# Editing a minibinder against Buchnera dUTPase

The target is deoxyuridine 5'-triphosphate nucleotidohydrolase (dUTPase) from Buchnera aphidicola subsp. Acyrthosiphon pisum, an enzyme that hydrolyzes dUTP to dUMP. The binding site consists mostly of strands and loops, with both hydrophobic side chains and polar groups.

Target sequence: MSNIEIKILDSRMKNNFSLPSYATLGSSGLDLRACLDETVKLKAHKTILIPTGIAIYIANPNITALILPRSGLGHKKGIVLGNLVGLIDSDYQGQLMISLWNRSDQDFYVNPHDRVAQIIFVPIIRPCFLLVKNFNETSRSKKGFGHSGVSGVI

Starting 69-residue binder: MDDELAAAIYRLAKELSEGGRGGSPEISDFNRPEIERQVAILRAKKPDLPPRDRAIVSGLLDVVEDFFN

Backbone model:
């Protein structure tokens, strides 16, 4: 498929770096890991910003990336992303930063190199619009959603 | 991934991301009807998806479940 460029921004990620990989057969996402010197405490009900030490460049405008919580963290630990889902545009080249939000009543600890999120890539449809004066009529035409008033209410 | 699946994934992700933009959002920050619409589409499709697509959908639905419930 398409290659996506990845850049290591921080030397702490170089020594045991492997390219983001699927954690198991059938996994949807690639792991994003914490680029930290030491364990950080994420207190109950607080949010912290975790650097990954890497950047990507998708380049292809028909692809976007989603950053999701690491599987199991939300369900089991109450850790979600501060913005719930990250969207990465194809022209973004900055460091991937992970906002972690602890929605639980217990402290959570993030160790260096822990998997803190996953990134997945999905296609998007980017239409070009063509301005027309009239549509070519079809049998359906203005009878959308079961009532013709829909087209009149726009 | 077919176009309908990709569109539903993107629309749900976009609604979640926009509602969460300020950080630590509240339920009132979200377009709940649109989120519920896309969730219904994704849940209906999920049983028939290949493993990779099913895992993507599951991850996104877990965000909804963990935040709204």
């Amino acid at each position: 498929m398409s290659n996506i460029e990845i850049k290591i921004l921080d030397s702490r990620m170089k020594n045991n770096f492997s390219l983001p990989s699927y954690a198991t057969l059938g996994s949807s996402g690639l792991d994003l890991r914490a680029c930290l010197d030491e364990t950080v405490k994420l207190k109950a009900h607080k949010t912290i910003l975790i650097p990954t030490g890497i950047a990507i460049y998708i380049a292809n405008p028909n692809i976007t990336a989603l950053i999701l919580p690491r599987s199991g963290l939300g369900h089991k630990k109450g850790i979600v992303l501060g913005n719930l889902v990250g969207l990465i545009d194809s022209d973004y080249q900055g460091q991937l930063m992970i906002s972690l939000w602890n929605r639980s009543d217990q402290d959570f600890y993030v160790n260096p190199h822990d998997r803190v999120a996953q990134i997945i890539f999905v296609p998007i449809i980017r239409p070009c619009f063509l301005l027309v004066k009239n549509f070519n009529e079809t049998s359906r035409s203005k009878k959308g959603f079961g009532h013709s008033g829909v087209s009149g209410v726009i | 991934m077919d176009d309908e699946l990709a569109a539903a994934i993107y629309r749900l992700a976009k609604e979640l991301s926009e509602g969460g933009r300020g950080g630590s959002p509240e339920i009132s920050d979200f377009n709940r009807p649109e989120i519920e619409r896309q969730v219904a589409i994704l849940r209906a499709k999920k049983p028939d998806l290949p493993p990779r697509d099913r895992a993507i959908v599951s991850g996104l639905l877990d965000v909804v479940e963990d935040f709204f419930n």

The binder's first helix lies against target Leu66, Val85 and Leu87. The loop that follows reaches target Thr47 and Trp101, while the third helix runs from target Ser28 past Leu84 to Arg103.

All structures and binding outcomes here come from computer modelling, not measurement. Each trial edits the best binder so far, called the reference, and is compared with it.

## Trial 1: Ser17→Arg

Binder Ser17, in the first helix, hydrogen-bonds to the backbone of target Val85 and rests against target Leu87. What does a long, charged arginine do here?

Prediction: Computed affinity falls, and the edit is dropped. Arginine still meets target Leu87 but loses the hydrogen bond, probably because its polar end lies too far along the side chain.

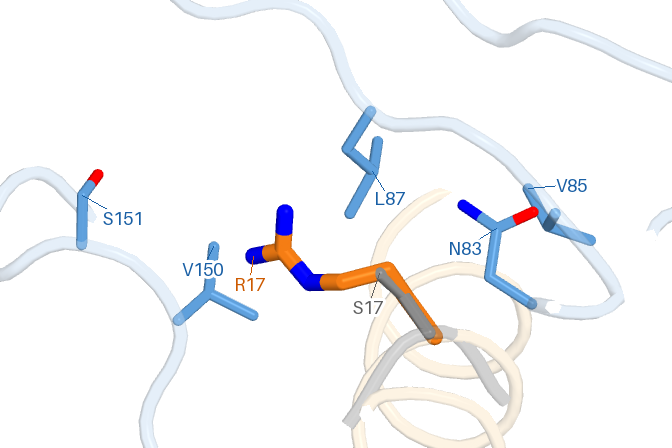
Ser17→Arg near target Val85 and Leu87, with the old side chain gray, the new one orange and target residues blue. Throughout, dashed lines are the polar contacts of just the one model drawn; the text counts only contacts that most of the models share.

## Trial 2: Asp66→Asn

In the third helix, binder Asp66 touches target Gly74 and hydrogen-bonds to the backbone of target His75, while its own backbone bonds to target Arg103. Does removing its charge matter?

Prediction: Modelled binding is about the same, so Asp66 stays. Asparagine loses the bond to target His75 and keeps the other contacts, suggesting that neither that bond nor the charge contributes much.

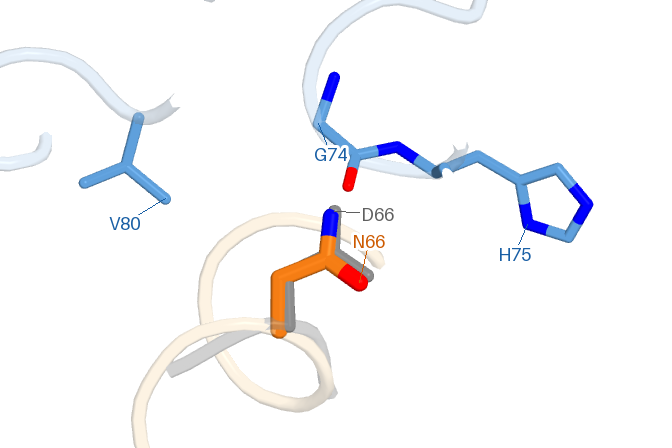
Asp66→Asn beside target Gly74 and His75.

## Trial 3: Ala13→Arg, Ser17→Gln, Gly20→Leu, Leu60→Met

In the binder's first helix, Ala13 sits against target Leu66, Ser17 bonds to target Val85, and Gly20 grazes target Gly82 and Asn83. Third-helix Leu60 brushes target Leu68 and Val85. How do longer side chains fare?

Prediction: Expected affinity falls sharply, and the edits are discarded. The variant cannot be placed reliably on the target. Crowding along the first helix is plausible, but no single edit can be blamed.

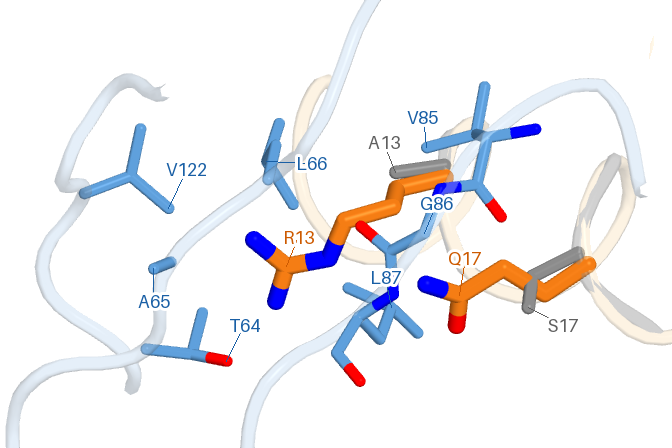
Ala13→Arg and Ser17→Gln, overlaid on the reference pose near target Leu66, Val85 and Leu87.

## Trial 4: Phe67→Asp

Binder Phe67, at the end of the third helix, nestles against target Leu84, Trp101 and Arg103, and its backbone bonds to that arginine. How does a small acid compare with the ring?

Prediction: The edit is computed to be strongly unfavorable, and Phe67 remains. No dependable bound arrangement emerges, likely because aspartate cannot replace the ring's hydrophobic packing.

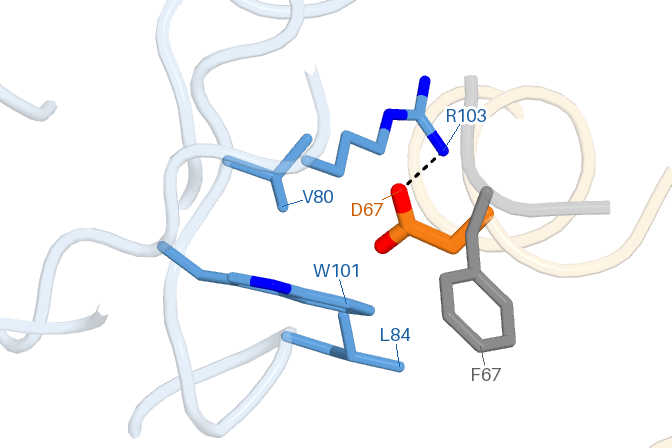
Phe67→Asp among target Leu84, Trp101 and Arg103.

## Trial 5: Ser24→Val, Ala55→Leu, Ile56→Gln, Phe67→Trp

Binder loop residue Ser24 bonds to target Thr47 and Gly82 and touches target Trp101. In the binder's third helix, Ala55 meets target Ser28, Ile56 meets target Ile120, and Phe67 lies against target Leu84, Trp101 and Arg103. What follows from changing them together?

Prediction: There is a large fall in predicted affinity, so the reference stands. The variant's placement is uncertain. A lost hydroxyl, a polar group against target Ile120 or extra bulk could each contribute.

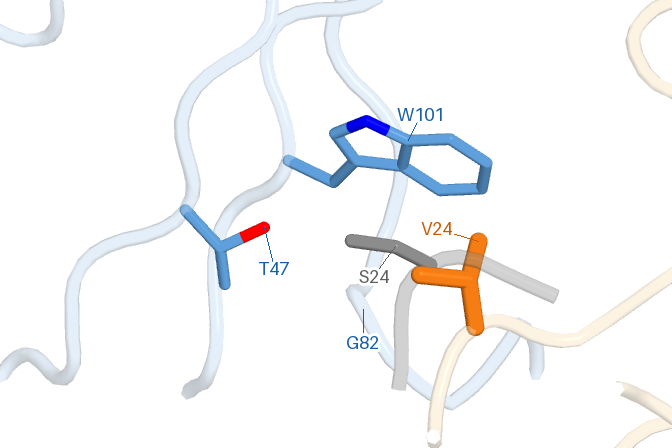
Ser24→Val, superimposed on the reference pose beside target Thr47, Gly82 and Trp101.

## Trial 6: Ala55→Ser

Binder Ala55 rests against Ser28 in a target loop. What does adding a hydroxyl do?

Prediction: Computed affinity hardly moves, and alanine is retained. The serine only brushes target Ser28, and may be too short to make a useful hydrogen bond.

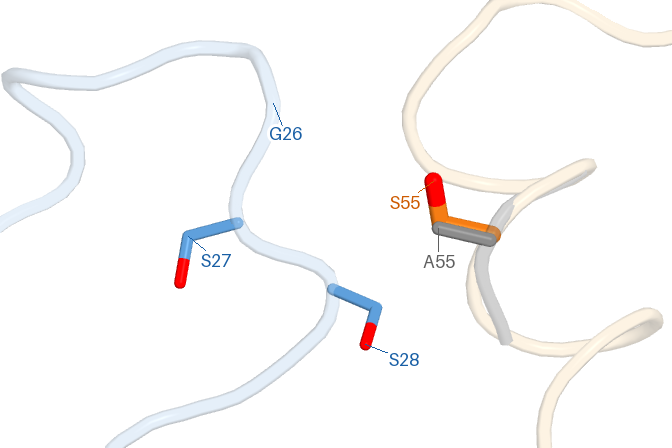
Ala55→Ser next to target Gly26, Ser27 and Ser28.

## Trial 7: Tyr10→His

Tyr10, in the binder's first helix, lies against target Thr64 and Ile124. How does a smaller, more polar ring perform?

Prediction: The edit is computed to be roughly neutral and is not adopted. Histidine keeps the contact with target Ile124 but not Thr64, which suggests the latter adds little.

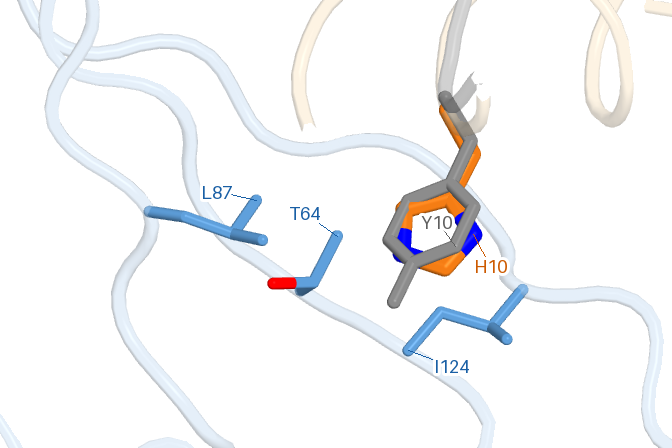
Tyr10→His with target Thr64, Leu87 and Ile124.

## Trial 8: Ala13→Leu

The methyl group of binder Ala13 meets Leu66 on a target strand. What happens with a larger hydrophobic side chain?

Prediction: Modelled affinity falls steeply, so Ala13 stays. The variant has no well-defined position on the target. Leucine suits the surface chemically, so lack of room is the likely cause.

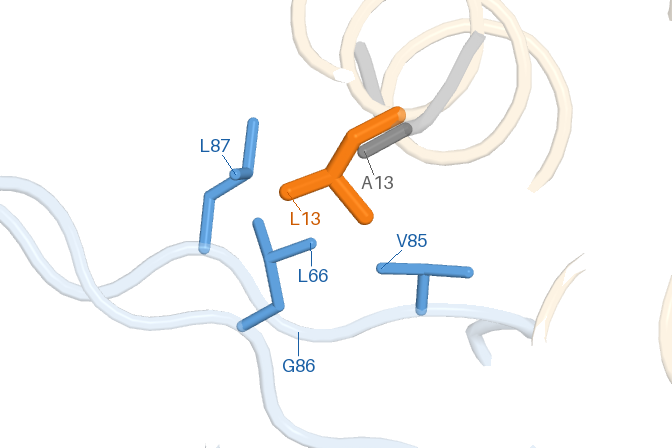
Ala13→Leu, laid over the reference pose near target Leu66, Val85 and Leu87.

## Trial 9: Ser17→Leu, Gly20→Asn

Binder Ser17 bonds to target Val85 and touches target Leu87, while binder Gly20 skims target Gly82 and Asn83. What do leucine and asparagine do on these neighboring helical turns?

Prediction: The pair is computed to be highly unfavorable and is set aside. No reliable complex is obtained. Leucine cannot make serine's side-chain hydrogen bond, and asparagine may crowd the target loop, but their effects cannot be separated.

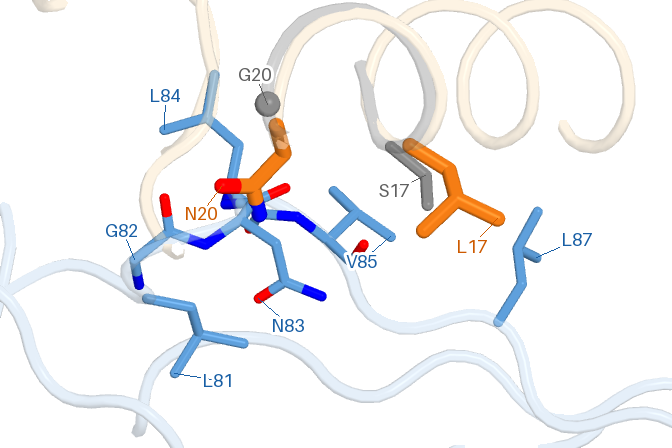
Ser17→Leu and Gly20→Asn, overlaid on the reference pose by target Gly82, Asn83, Val85 and Leu87.

## Trial 10: Ser24→Gln

Binder Ser24 hydrogen-bonds to target Thr47, pairs backbone to backbone with target Gly82 and touches target Trp101. How does a longer polar side chain fare in this loop?

Prediction: Computed affinity rises, and this variant becomes the reference. Glutamine keeps those contacts and adds a hydrogen bond to the backbone of target His45, so its reach probably helps. Elsewhere, binder Tyr10 gains contact with target Leu87.

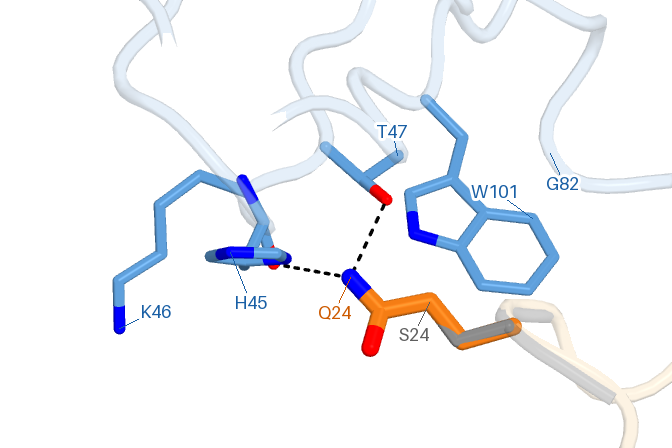
Ser24→Gln near target His45, Thr47, Gly82 and Trp101.

## Trial 11: Ala7→Ile, Ser17→Asn

In the binder's first helix, Ala7 only grazes target Ile125, and Ser17 contacts target Val85 and Leu87. What comes of a branched hydrocarbon and a short amide at these positions?

Prediction: Together they are computed to be favorable, and both are carried forward. Binder Ile7 and Ala6 now lie against target Ile125, while binder Asn17 preserves serine's hydrogen bond and packing. Binder Gln24 loses its backbone bond to target Gly82. Added hydrophobic contact may explain the gain, though neither edit is tested alone.

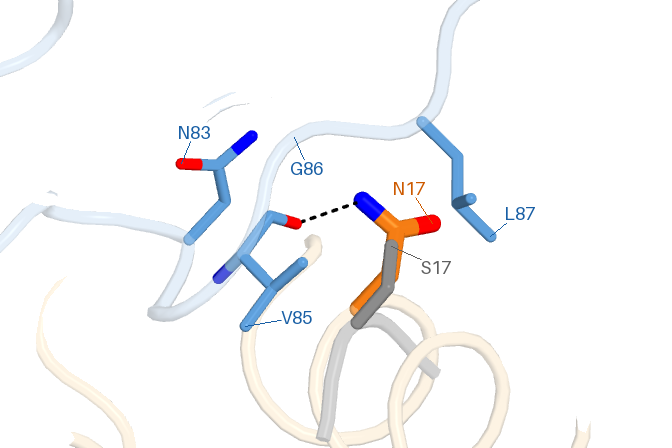
Ser17→Asn beside target Val85 and Leu87.

## Trial 12: Arg52→Gln, Phe67→Tyr

Arg52, in the binder's third helix, lightly contacts target Ser27 and Phe121. Binder Phe67 sits against target Leu84, Trp101 and Arg103. What if the former loses its charge and the latter gains a hydroxyl?

Prediction: Expected affinity falls a long way, and neither edit is kept. With no trustworthy placement, contacts cannot explain the result. Burying the hydroxyl could be costly, as could losing the arginine.

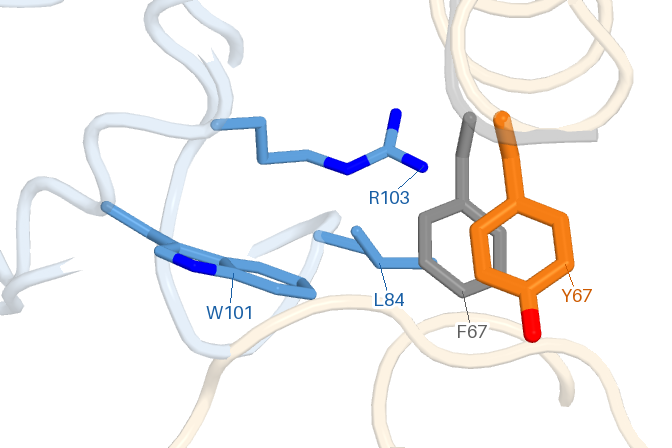
Phe67→Tyr, superimposed on the reference pose among target Leu84, Trp101 and Arg103.

## Trial 13: Gly22→Ser, Leu49→Ala, Ala55→Glu, Gly59→Met

In the reference, loop residues Gly22 and Leu49 and third-helix Ala55 make no consistent contact with the target. Binder Gly59, a turn further along, just reaches target Leu68. How does this combination fare?

Prediction: Modelled affinity rises, and all four edits enter the reference. Binder Glu55 touches and hydrogen-bonds to target Ser28, while binder Met59 settles against target Leu68 and Ile120. The edited loop residues still make no lasting contact. The longer helix side chains plausibly bridge a gap, although individual credit is uncertain.

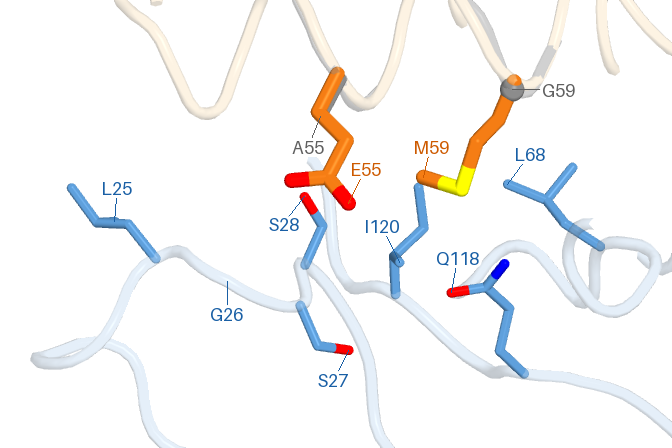
Ala55→Glu and Gly59→Met with target Ser28, Leu68 and Ile120.

## Trial 14: Phe67→Asp

Binder Phe67 still lies against target Leu84, Trp101 and Arg103. What does aspartate do in the updated reference?

Prediction: Again the edit is computed to be strongly unfavorable, and it is rejected. Aspartate touches target Leu84 and forms a salt bridge with target Arg103, but loses target Trp101. Binder Pro25 gains contact with target Leu84. The charge pairing apparently cannot compensate for the missing aromatic ring.

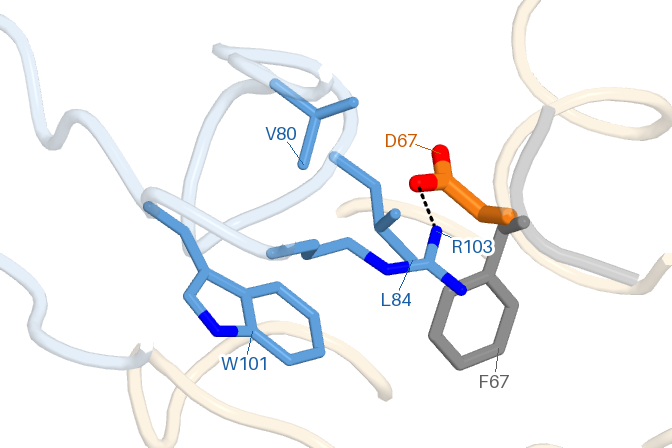
Phe67→Asp beside target Leu84, Trp101 and Arg103.

## Trial 15: Asn17→Ser, Pro25→Val, Phe30→Ile, Glu55→Ser

Binder Asn17 and Glu55 hydrogen-bond to target Val85 and Ser28, respectively. Binder loop residues Pro25 and Phe30 lean on target Trp101 and Leu84, respectively. What results from serines in the helices and branched side chains in the loop?

Prediction: Computed affinity falls sharply, leaving the reference unchanged. Binder Ser17 keeps its bond but loses target Leu87, while Ile30 and Ser55 scarcely reach their target partners. Binder Gln24 also loses its bonds to target His45 and Thr47, perhaps because the loop shifts.

These losses seem to outweigh new contacts from binder Val25, Leu60 and the Phe67 backbone to target Leu84, Leu66 and Arg103, respectively. No single cause is isolated.

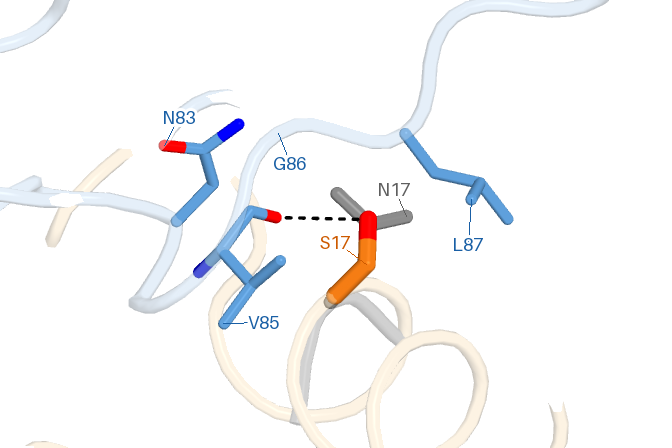
Asn17→Ser near target Val85 and Leu87.

## Trial 16: Gln24→Tyr

Binder Gln24 bonds to the target's His45 backbone and Thr47, and touches target Trp101. How does an aromatic side chain compare?

Prediction: The change is computed to be unfavorable, so Gln24 stays. Tyrosine lies against target Lys46 and Thr47 and bonds to the latter's backbone. It gives up glutamine's hydrogen bonds and the contact with target Trp101, which are probably worth more.

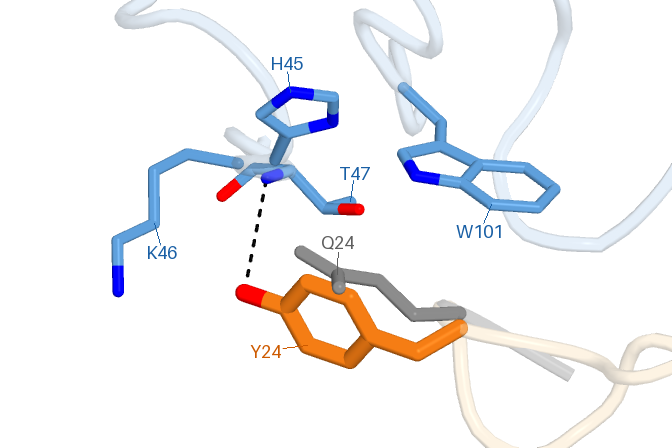
Gln24→Tyr with target His45, Lys46, Thr47 and Trp101.

## Trial 17: Asn17→Ser, Gln24→Glu, Ser28→Glu, Glu55→Ser

Binder Asn17 bonds to target Val85, binder Gln24 to target His45 and Thr47, and binder Glu55 to target Ser28. The binder's own Ser28, in a loop, has no stable target partner. What does this redistribution of polar and acidic groups do?

Prediction: Expected affinity falls, and the reference is retained. Binder Ser17 keeps the contacts at its position, Ser55 only skims target Ser28, and Glu28 finds no steady partner. Binder Glu24 bonds to target Thr47 and Gly82 but not His45, and binder Gly23 loses its backbone bond to target Thr47. Losing glutamine's hydrogen-bond donor may matter, but so may shortening binder residue 55.

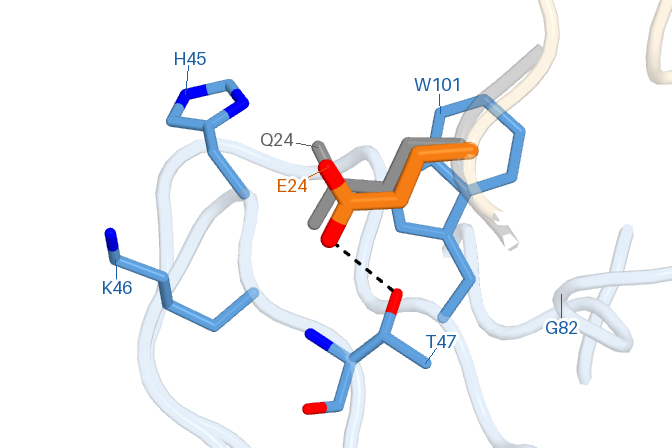
Gln24→Glu near target His45, Thr47, Gly82 and Trp101.

## The final design

The overall best is the design from trial 13, with predicted binding far better than the start. It carries Ala7→Ile, Ser17→Asn, Gly22→Ser, Ser24→Gln, Leu49→Ala, Ala55→Glu and Gly59→Met, and its interface is modelled with confidence.

Final sequence: MDDELAIAIYRLAKELNEGGRSGQPEISDFNRPEIERQVAILRAKKPDAPPRDREIVSMLLDVVEDFFN

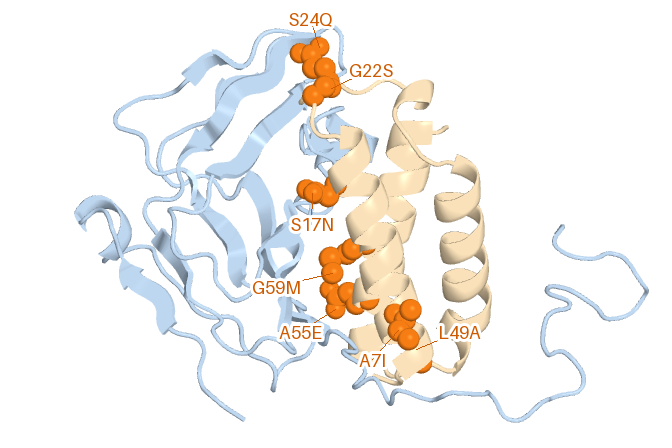
The final complex, with the target pale blue, the binder pale orange and side chains that differ from the start as orange spheres.

## What this target wants from a binder

The predictions favor close hydrophobic packing. The clearest cases are binder Phe67 against target Leu84, Trp101 and Arg103, and a small alanine at binder position 13 against target Leu66. The best design also sets Ile7 against target Ile125 and Met59 against target Leu68 and Ile120, though both arrive with other edits. Binder Leu16, Pro25, Phe30, Ile56 and Val63 add packing that is not tested individually.

They also favor polar side chains of suitable reach: glutamine at binder position 24 for target His45 and Thr47, and asparagine or serine at binder position 17 for the backbone of target Val85. Less certainly, glutamate at binder position 55 suits target Ser28.

In the binder, histidine at 10 and asparagine at 66 make little computed difference. The predictions argue against aspartate at 67, bulk at 13, arginine at 17 and tyrosine at 24. Larger rings at 67 and side chains at 20 also call for caution, although they appear only in combined edits.